# Building an antibody interface around a histidine: a walk through successive mutants

The most distinctive residue of this site is a histidine. Its ring can stack against other rings and its nitrogens can hydrogen bond, and it lies beside a greasy helix and a polar, glycine-rich loop. The target is a PEP-utilising enzyme mobile domain-containing protein from Mycobacteriales; in this enzyme family, such a histidine typically carries a phosphate group.

Target sequence: MTETWTPAGTGAFVSGTEPVEGTVVEIKTTEDVLPLFDDCPSDLIVLLHTSGGTILSPLFSDIKGVISTVGGKGSHVAILSREFGIPCVMGAELSDEALNGRHVRIETDGSVRVAG

Starting antibody, heavy chain (HC) and light chain (LC) variable domains: VH: QVQLVQSGAEVKKPGSSVKVSCKASGGTLSNYWISWVRQAPGQGLEWMGGIIPIIGFTNYAQKFQGRVTITADESTSTAYMELSSLRSEDTAVYYCARAEVEENFDLAGMDVWGQGTLVTVSS VL: AIRMTQSPSSVSASVGDRVTITCRASQGVYKFLAWYQQKPGRAPKLLISTASNLESGVPSRFSGGGSGRGFTLTISSLQLEDFATYYCQQYLIFPFTFGQGTKVEIK

Modelled complex:
Amino acid sequence: MTETWTPAGTGAFVSGTEPVEGTVVEIKTTEDVLPLFDDCPSDLIVLLHTSGGTILSPLFSDIKGVISTVGGKGSHVAILSREFGIPCVMGAELSDEALNGRHVRIETDGSVRVAG
Amino acid sequence: QVQLVQSGAEVKKPGSSVKVSCKASGGTLSNYWISWVRQAPGQGLEWMGGIIPIIGFTNYAQKFQGRVTITADESTSTAYMELSSLRSEDTAVYYCARAEVEENFDLAGMDVWGQGTLVTVSS
Amino acid sequence: AIRMTQSPSSVSASVGDRVTITCRASQGVYKFLAWYQQKPGRAPKLLISTASNLESGVPSRFSGGGSGRGFTLTISSLQLEDFATYYCQQYLIFPFTFGQGTKVEIK
Repeated sequence: MTETWTPAGTGAFVSGTEPVEGTVVEIKTTEDVLPLFDDCPSDLIVLLHTSGGTILSPLFSDIKGVISTVGGKGSHVAILSREFGIPCVMGAELSDEALNGRHVRIETDGSVRVAG
Repeated sequence: QVQLVQSGAEVKKPGSSVKVSCKASGGTLSNYWISWVRQAPGQGLEWMGGIIPIIGFTNYAQKFQGRVTITADESTSTAYMELSSLRSEDTAVYYCARAEVEENFDLAGMDVWGQGTLVTVSS
Repeated sequence: AIRMTQSPSSVSASVGDRVTITCRASQGVYKFLAWYQQKPGRAPKLLISTASNLESGVPSRFSGGGSGRGFTLTISSLQLEDFATYYCQQYLIFPFTFGQGTKVEIK
């Protein structure tokens, strides 16, 4: 069996020291966050379209990684990610491929790959 | 223009519970962050926890986890804080305070405060 | 939890004095730092958010500075109505935490 990874995007790697894999949950509204407090997957990678993070902060002790399509190293999300030692990609330019529910890998060069 | 009006002072016995209300007048609480902050006589401010009523998101300070329950009633624009298993050191003024929830999921500073509710715990 | 430590605990000052209050965080809080004023028997009042942004209606003699772990609140020319207790608060991460307060008293 070959491991197959397709490029899904790239951004600025602003937190973490090692690659991480996990299942993406896309958060578009504050309502999307609530189910995760009840049942946080052990391999959760959060995909955001915002740079703030206060409401998300309770998740940071449990998540594997963060991808945001906006912001940079000074964003609240990036600051929180560094405090918790979590791999974080900011300002990600993602492919047209829907990533929600997909298994992805964040590389330390800021590339994001999706499994086959 | 929005005001937070809290319920009146209470005297409680040790081991009992208290439920303090915080009603918005001239506005809503539904899509705001509502904190509860207490202040023992002559002491500083202590954050207890909070809620975003419309989605039911809550967070509690570890010190109060298991004893505090924060809820809201959207139909009456009222938030509640219930503290159980009361002790004499729970004697304090209890404040509610409102902060905007920003579009980017950050919270603003707490710019609207209730008048406070004195809870006295004595035998 | 992030501990917030204020200094001094109290200051005795006269009208017209410049007063500076320091707040230090046990961890970096970037600029998620607020300052509150509280008069006896009254609820706290938000003066400054994001370390340096004056809230609407707050006099320009108040200013905030700092970032990361060290912050200041400055009153450039103290007025009678400024005798109160001042609190810093971090709101970067739950649980939110306050400094222990600084009481500004009439000399």

Nobody has measured binding here: the structures and the effects described are all computed by a structure prediction model. Residues are numbered sequentially along each chain, not by an antibody scheme. Binder residues always carry HC or LC; the rest belong to the target.

The histidine is H76. In the starting model, HC D106 hydrogen bonds to it, while LC F32 and LC L92 pack against it. HC F105 sits among I27, T29, T30, I55 and L56, and HC F57 covers F37 and P58. Each mutant below is built on the running best, which at first is this starting antibody.

## 1. LC F32Y

LC F32, in CDR-L1, packs on H76. The substitution adds a hydroxyl to its ring. Once F32Y is introduced, the binder is predicted to become neither tighter nor weaker, so the running best stays. LC Y32 still packs on H76, probably because both side chains offer an aromatic face.

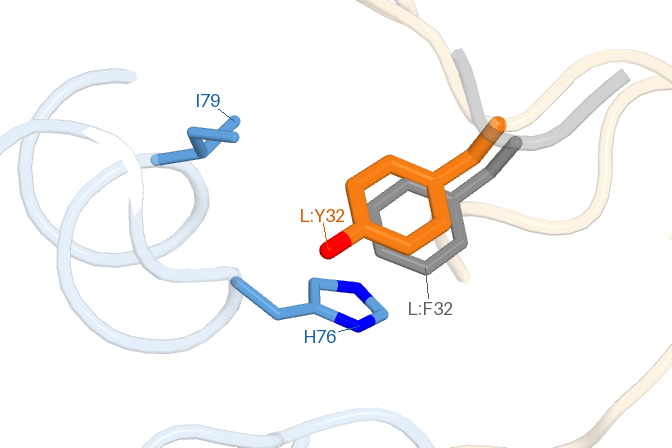
LC F32Y beside target residues H76 and I79, with the old side chain in gray, the new one in orange and the target in blue. Here and below, any dashes link polar atoms that lie close in one sampled model; some don't hold up in repeat predictions, and the text doesn't count them.

## 2. LC Y91N/F94L

Both positions are in CDR-L3. LC Y91 only grazes T54, whereas LC F94 packs on T54 and P58. Our model suggests that Y91N/F94L enhances recognition of the target, and this mutant becomes the running best. LC L94 keeps both contacts and its backbone gains a hydrogen bond to S57; LC N91 still makes only marginal contact. Leucine is smaller than phenylalanine but still hydrophobic, which may suit P58, though the pair can't be separated here.

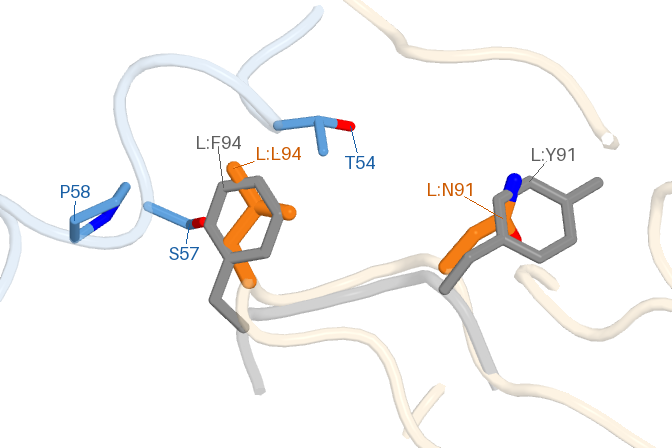
LC Y91N/F94L near target residues T54, S57 and P58.

## 3. HC E103S

HC E103, in CDR-H3, lies at the edge of the interface and scarcely meets T50. The substitution removes its charge and most of its length. Predicted binding after E103S is on par with that of the running best, which is kept. HC S103 is just as marginal, so there was probably little contact to lose.

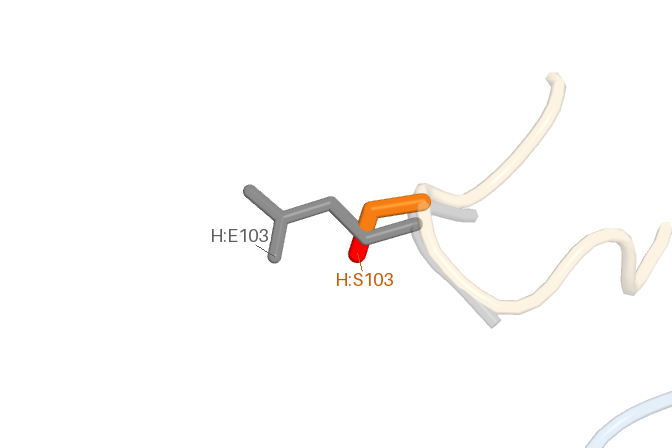
HC E103S, with no target residue close enough to be drawn.

## 4. HC N104D/LC Y30M

HC N104, in CDR-H3, packs on G52 and shares a backbone-to-backbone hydrogen bond with it. LC Y30, in CDR-L1, packs on I79. The N104D/Y30M substitution is predicted to reduce affinity for the target, so the running best stands. HC D104 still packs on G52 but loses the backbone bond; LC M30 keeps I79 and adds H76. HC F105, HC D106 and LC L92 each gain a hydrogen bond to T54, so the contacts don't explain the loss.

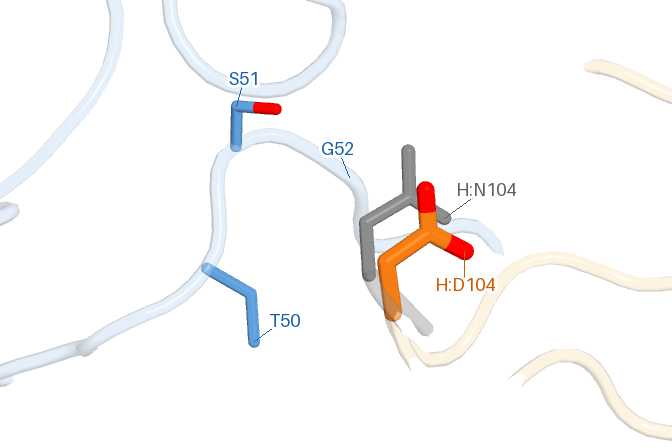
HC N104D, from the paired mutant, near target residues T50, S51 and G52.

## 5. HC D106S/LC F96Y

HC D106, in CDR-H3, packs on G52 and H76, and its side chain hydrogen bonds to T54, H76 and the backbone of G53. LC F96, in CDR-L3, packs on T54. It seems that the D106S/F96Y variant binds the target far less strongly than the running best, by prediction, and it is dropped. The model can't place either new residue with confidence. Serine is shorter than aspartate and may not span the same hydrogen bonds, but the share due to F96Y is unknown.

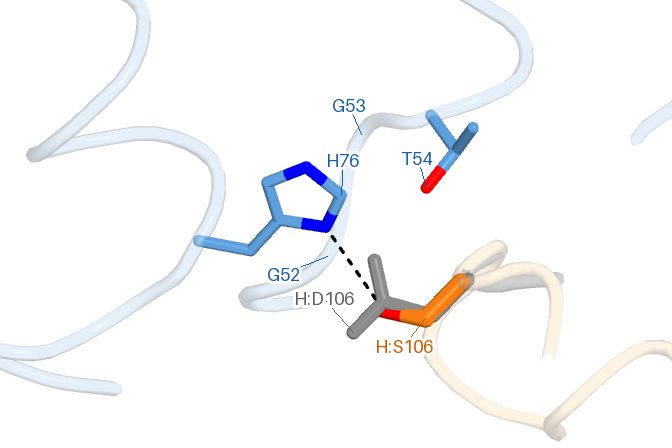
HC D106S, from the paired mutant, near target residues G52, G53, T54 and H76.

## 6. LC L92F

LC L92, in CDR-L3, packs on H76, I79 and L80, and its backbone hydrogen bonds to H76. Once L92F is introduced, the binder becomes a much tighter one in the model's prediction, and the mutant is the new running best. LC F92 keeps every one of those contacts. Elsewhere, HC D106 gains a hydrogen bond to the backbone of T54, and LC I93 reaches F84. The likely reason is the larger, aromatic surface that phenylalanine lays against H76 and its hydrophobic neighbors.

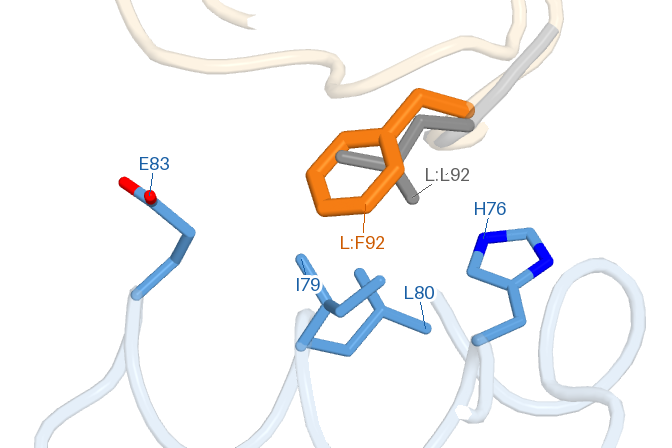
LC L92F near target residues H76, I79, L80 and E83.

## 7. HC F57V/LC Y30R

HC F57, in CDR-H2, packs on L34, F37 and I55; LC Y30 again packs on I79. Our model suggests that F57V/Y30R severely hinders recognition of the target, so the running best remains. HC V57 touches F37 and P58 but no longer L34 or I55. LC R30 keeps I79 and adds a hydrogen bond to the backbone of G74, while HC N104 loses G52 altogether. Valine's smaller hydrophobic surface may be part of the cost, though Y30R came with it.

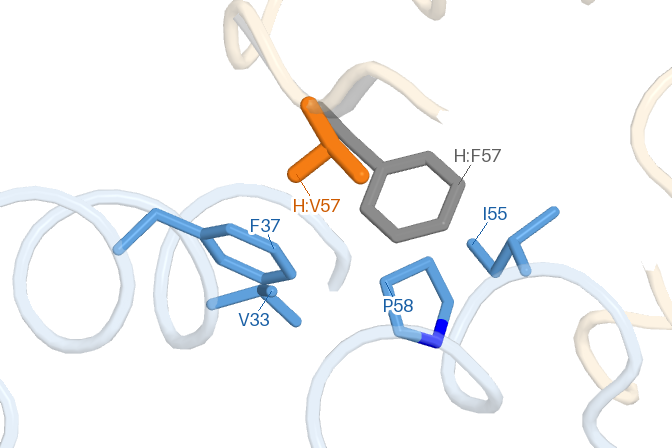
HC F57V, from the paired mutant, near target residues V33, F37, I55 and P58, with the old binder laid onto the new pose.

## 8. HC N104D/LC Y30L

HC N104 packs on G52 and bonds to it backbone to backbone, and LC Y30 packs on I79. This mutant repeats N104D but puts leucine at LC 30. Its predicted binding is on par with that of the running best, which doesn't change. HC D104 now packs on T50 and shares its backbone bond with G53; LC L30 packs on H76 and I79. HC F57 loses L34 and HC D106 no longer packs on H76, so gains and losses may roughly cancel.

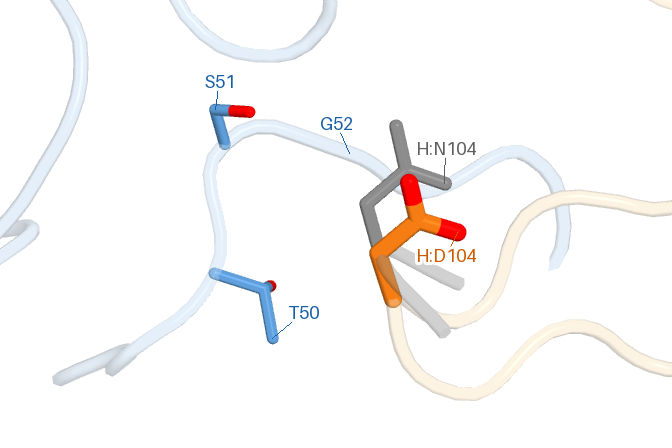
HC N104D, from the mutant paired with LC Y30L, near target residues T50, S51 and G52.

## 9. LC Q27Y

LC Q27, in CDR-L1, makes slight contact with E83 at the rim. The Q27Y substitution is predicted to be neutral with respect to affinity for the target, and the running best is kept. LC Y27 meets E83 just as lightly. HC F105 loses its contact with I27 and a backbone bond with I55, with no visible penalty; the contacts don't say why.

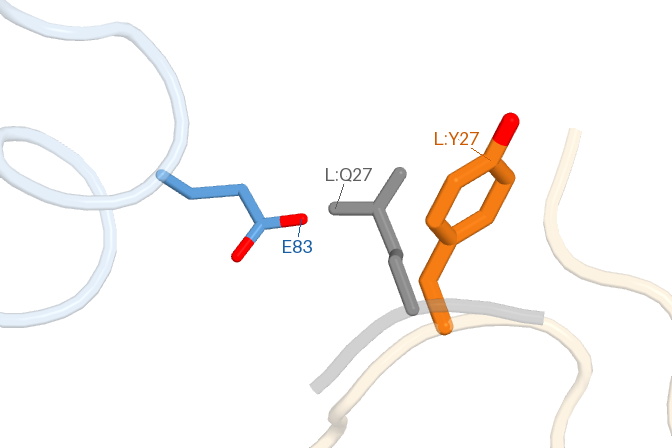
LC Q27Y near target residue E83.

## 10. HC N104V

HC N104 still has its packing and backbone bond with G52. Here valine replaces it, with no partner substitution. It seems that the N104V variant binds the target far less strongly than the running best, according to the model, so it is not carried forward. HC V104 loses G52 and packs on T29 instead, while HC E103 picks up hydrogen bonds to T50 and S51. Valine has no polar group to offer this polar loop, which may be why it fares so badly.

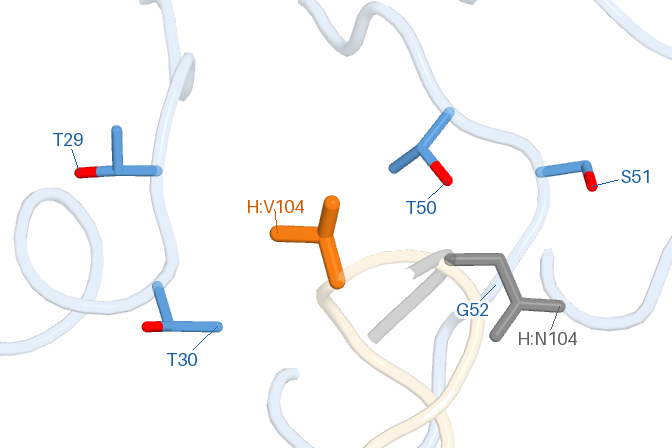
HC N104V near target residues T29, T30, T50, S51 and G52.

## 11. LC F92L/L94F

LC F92 packs on H76, I79 and L80; LC L94 packs on P58, with a backbone hydrogen bond to S57. This mutant returns both positions to their starting residues. Once F92L/L94F is introduced, the binder is predicted to become a far weaker one, and the running best stays. LC L92 loses I79, and LC F94 loses the bond to S57. Less aromatic surface at LC 92 is a plausible reason, in keeping with L92F alone, but the part played by LC 94 remains open.

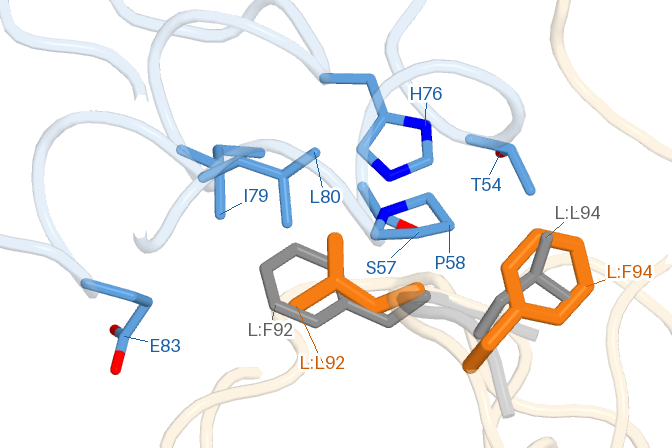
LC F92L/L94F near target residues T54, S57, P58, H76, I79, L80 and E83.

## 12. HC N104D/LC Y30M

This pair appeared earlier, when LC 92 was still leucine; now LC F92 is in place. HC N104 contacts G52 and LC Y30 packs on I79, as before. Our model suggests that N104D/Y30M now enhances recognition of the target, and the mutant becomes the running best. HC D104 shares a backbone bond with G53 instead of G52, and LC M30 packs on S75, H76 and I79. Methionine's long, flexible, hydrophobic side chain may sit well beside LC F92, which would explain why the background matters.

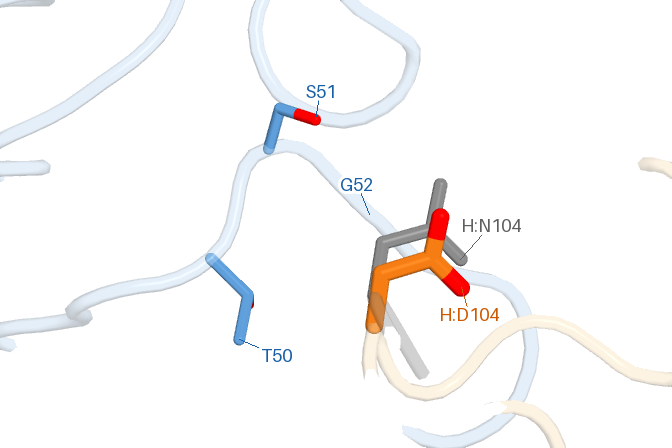
HC N104D, from the mutant paired with LC Y30M, near target residues T50, S51 and G52.

## 13. LC N91Y/I93M

In CDR-L3, LC N91 makes a backbone hydrogen bond to T54, and LC I93 packs on S57, L80 and F84. The first substitution restores the starting tyrosine. Predicted binding after N91Y/I93M is better than that of the running best, so this mutant takes its place. Both residues keep their contacts, and HC D106 packs on H76 again, though HC D104 loses its bond with G53. Methionine is flexible and may fit the hydrophobic patch more closely, but the two changes aren't separated.

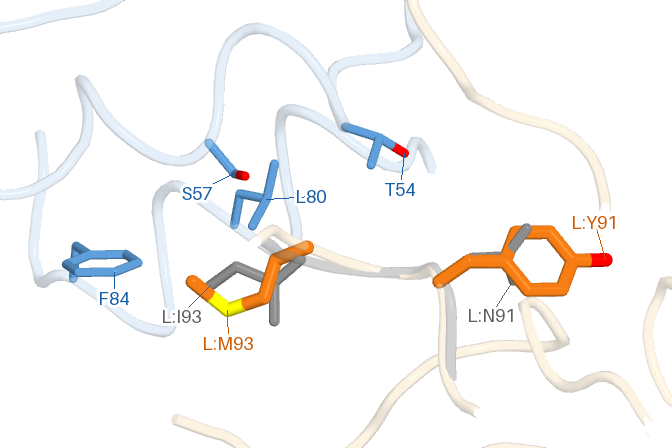
LC N91Y/I93M near target residues T54, S57, L80 and F84.

## 14. HC I55L/F105K

HC I55, in CDR-H2, packs on T30 and E31. HC F105 packs on I27, T29, T30, T50, I55 and L56, with backbone bonds to T54 and I55. The I55L/F105K substitution is predicted to reduce affinity for the target drastically, and the running best is retained. HC L55 keeps its contacts and adds L34, but HC K105 holds only I27 and loses both backbone bonds. A charged side chain is a poor match for a largely hydrophobic pocket, so F105K is the likelier culprit, though not a proven one.

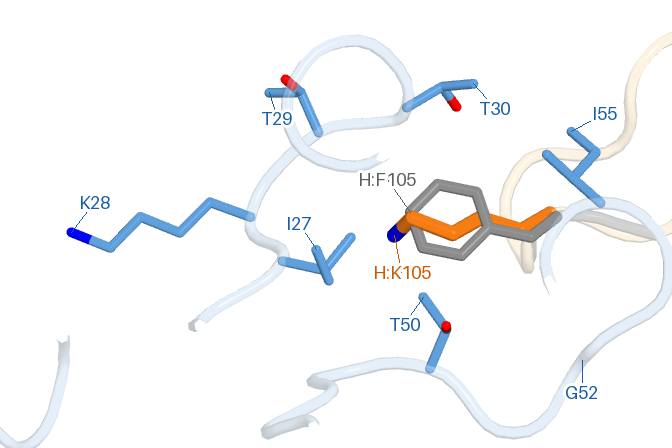
HC F105K, from the paired mutant, near target residues I27, K28, T29, T30, T50, G52 and I55.

## 15. HC D106N/LC Q27D

HC D106 packs on G52 and H76, and its side chain hydrogen bonds to T54, H76 and the backbone of G53 and T54. LC Q27 just brushes E83. It seems that the D106N/Q27D variant binds the target about as strongly as the running best, again by prediction, so nothing changes. HC N106 keeps its bonds to H76 and the backbone of T54 but loses the others, and LC D27 places a like charge near E83. Asparagine is close to aspartate in size and still polar, which may preserve enough.

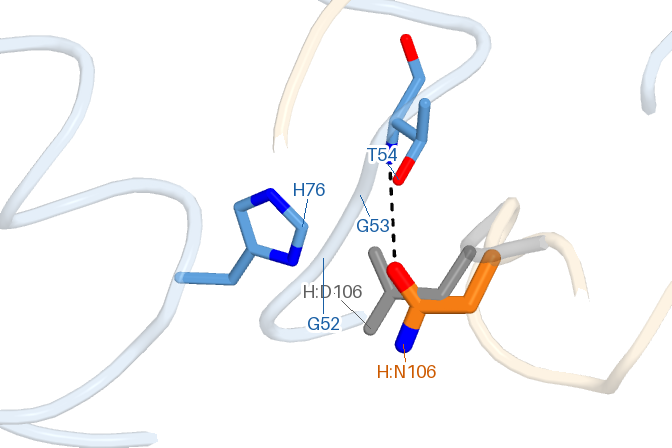
HC D106N, from the paired mutant, near target residues G52, G53, T54 and H76.

## The final design

The overall best is the mutant with LC N91Y/I93M, predicted to bind far better than the starting antibody. It differs from the start by HC N104D and LC Y30M, L92F, I93M and F94L.

Final antibody, heavy and light chain variable domains: VH: QVQLVQSGAEVKKPGSSVKVSCKASGGTLSNYWISWVRQAPGQGLEWMGGIIPIIGFTNYAQKFQGRVTITADESTSTAYMELSSLRSEDTAVYYCARAEVEEDFDLAGMDVWGQGTLVTVSS VL: AIRMTQSPSSVSASVGDRVTITCRASQGVMKFLAWYQQKPGRAPKLLISTASNLESGVPSRFSGGGSGRGFTLTISSLQLEDFATYYCQQYFMLPFTFGQGTKVEIK

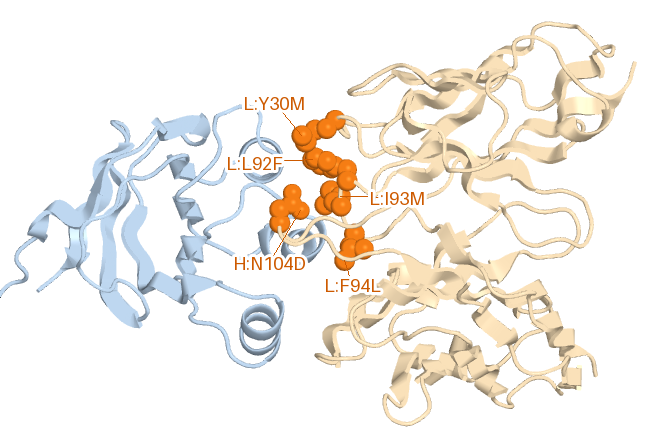
The whole final complex, with the target in pale blue, the binder in pale orange and the side chains that differ from the start as orange spheres.

## What this target wants from a binder

The predictions favor an aromatic residue at LC 92, against H76, I79 and L80; this is the clearest lesson, because L92F was tried alone. LC 32 accepts either phenylalanine or tyrosine against H76. Beside them, LC 30 seems to favor methionine over leucine when HC 104 is aspartate and LC 92 is phenylalanine.

In CDR-H3, HC 105 appears to need a large hydrophobic side chain for the pocket around I27, I55 and L56, and lysine should be avoided. HC 106 wants a polar side chain long enough to hydrogen bond around T54 and H76: aspartate or asparagine, probably not serine. HC 104 should stay polar beside the G52 loop, since valine alone is predicted to be very costly.

HC 57 probably needs phenylalanine's bulk, and hydrophobic residues at LC 93 and LC 94 suit L80, F84 and P58, although these positions were changed only in pairs. The rim positions HC 103 and LC 27 tolerate change and offer little to gain.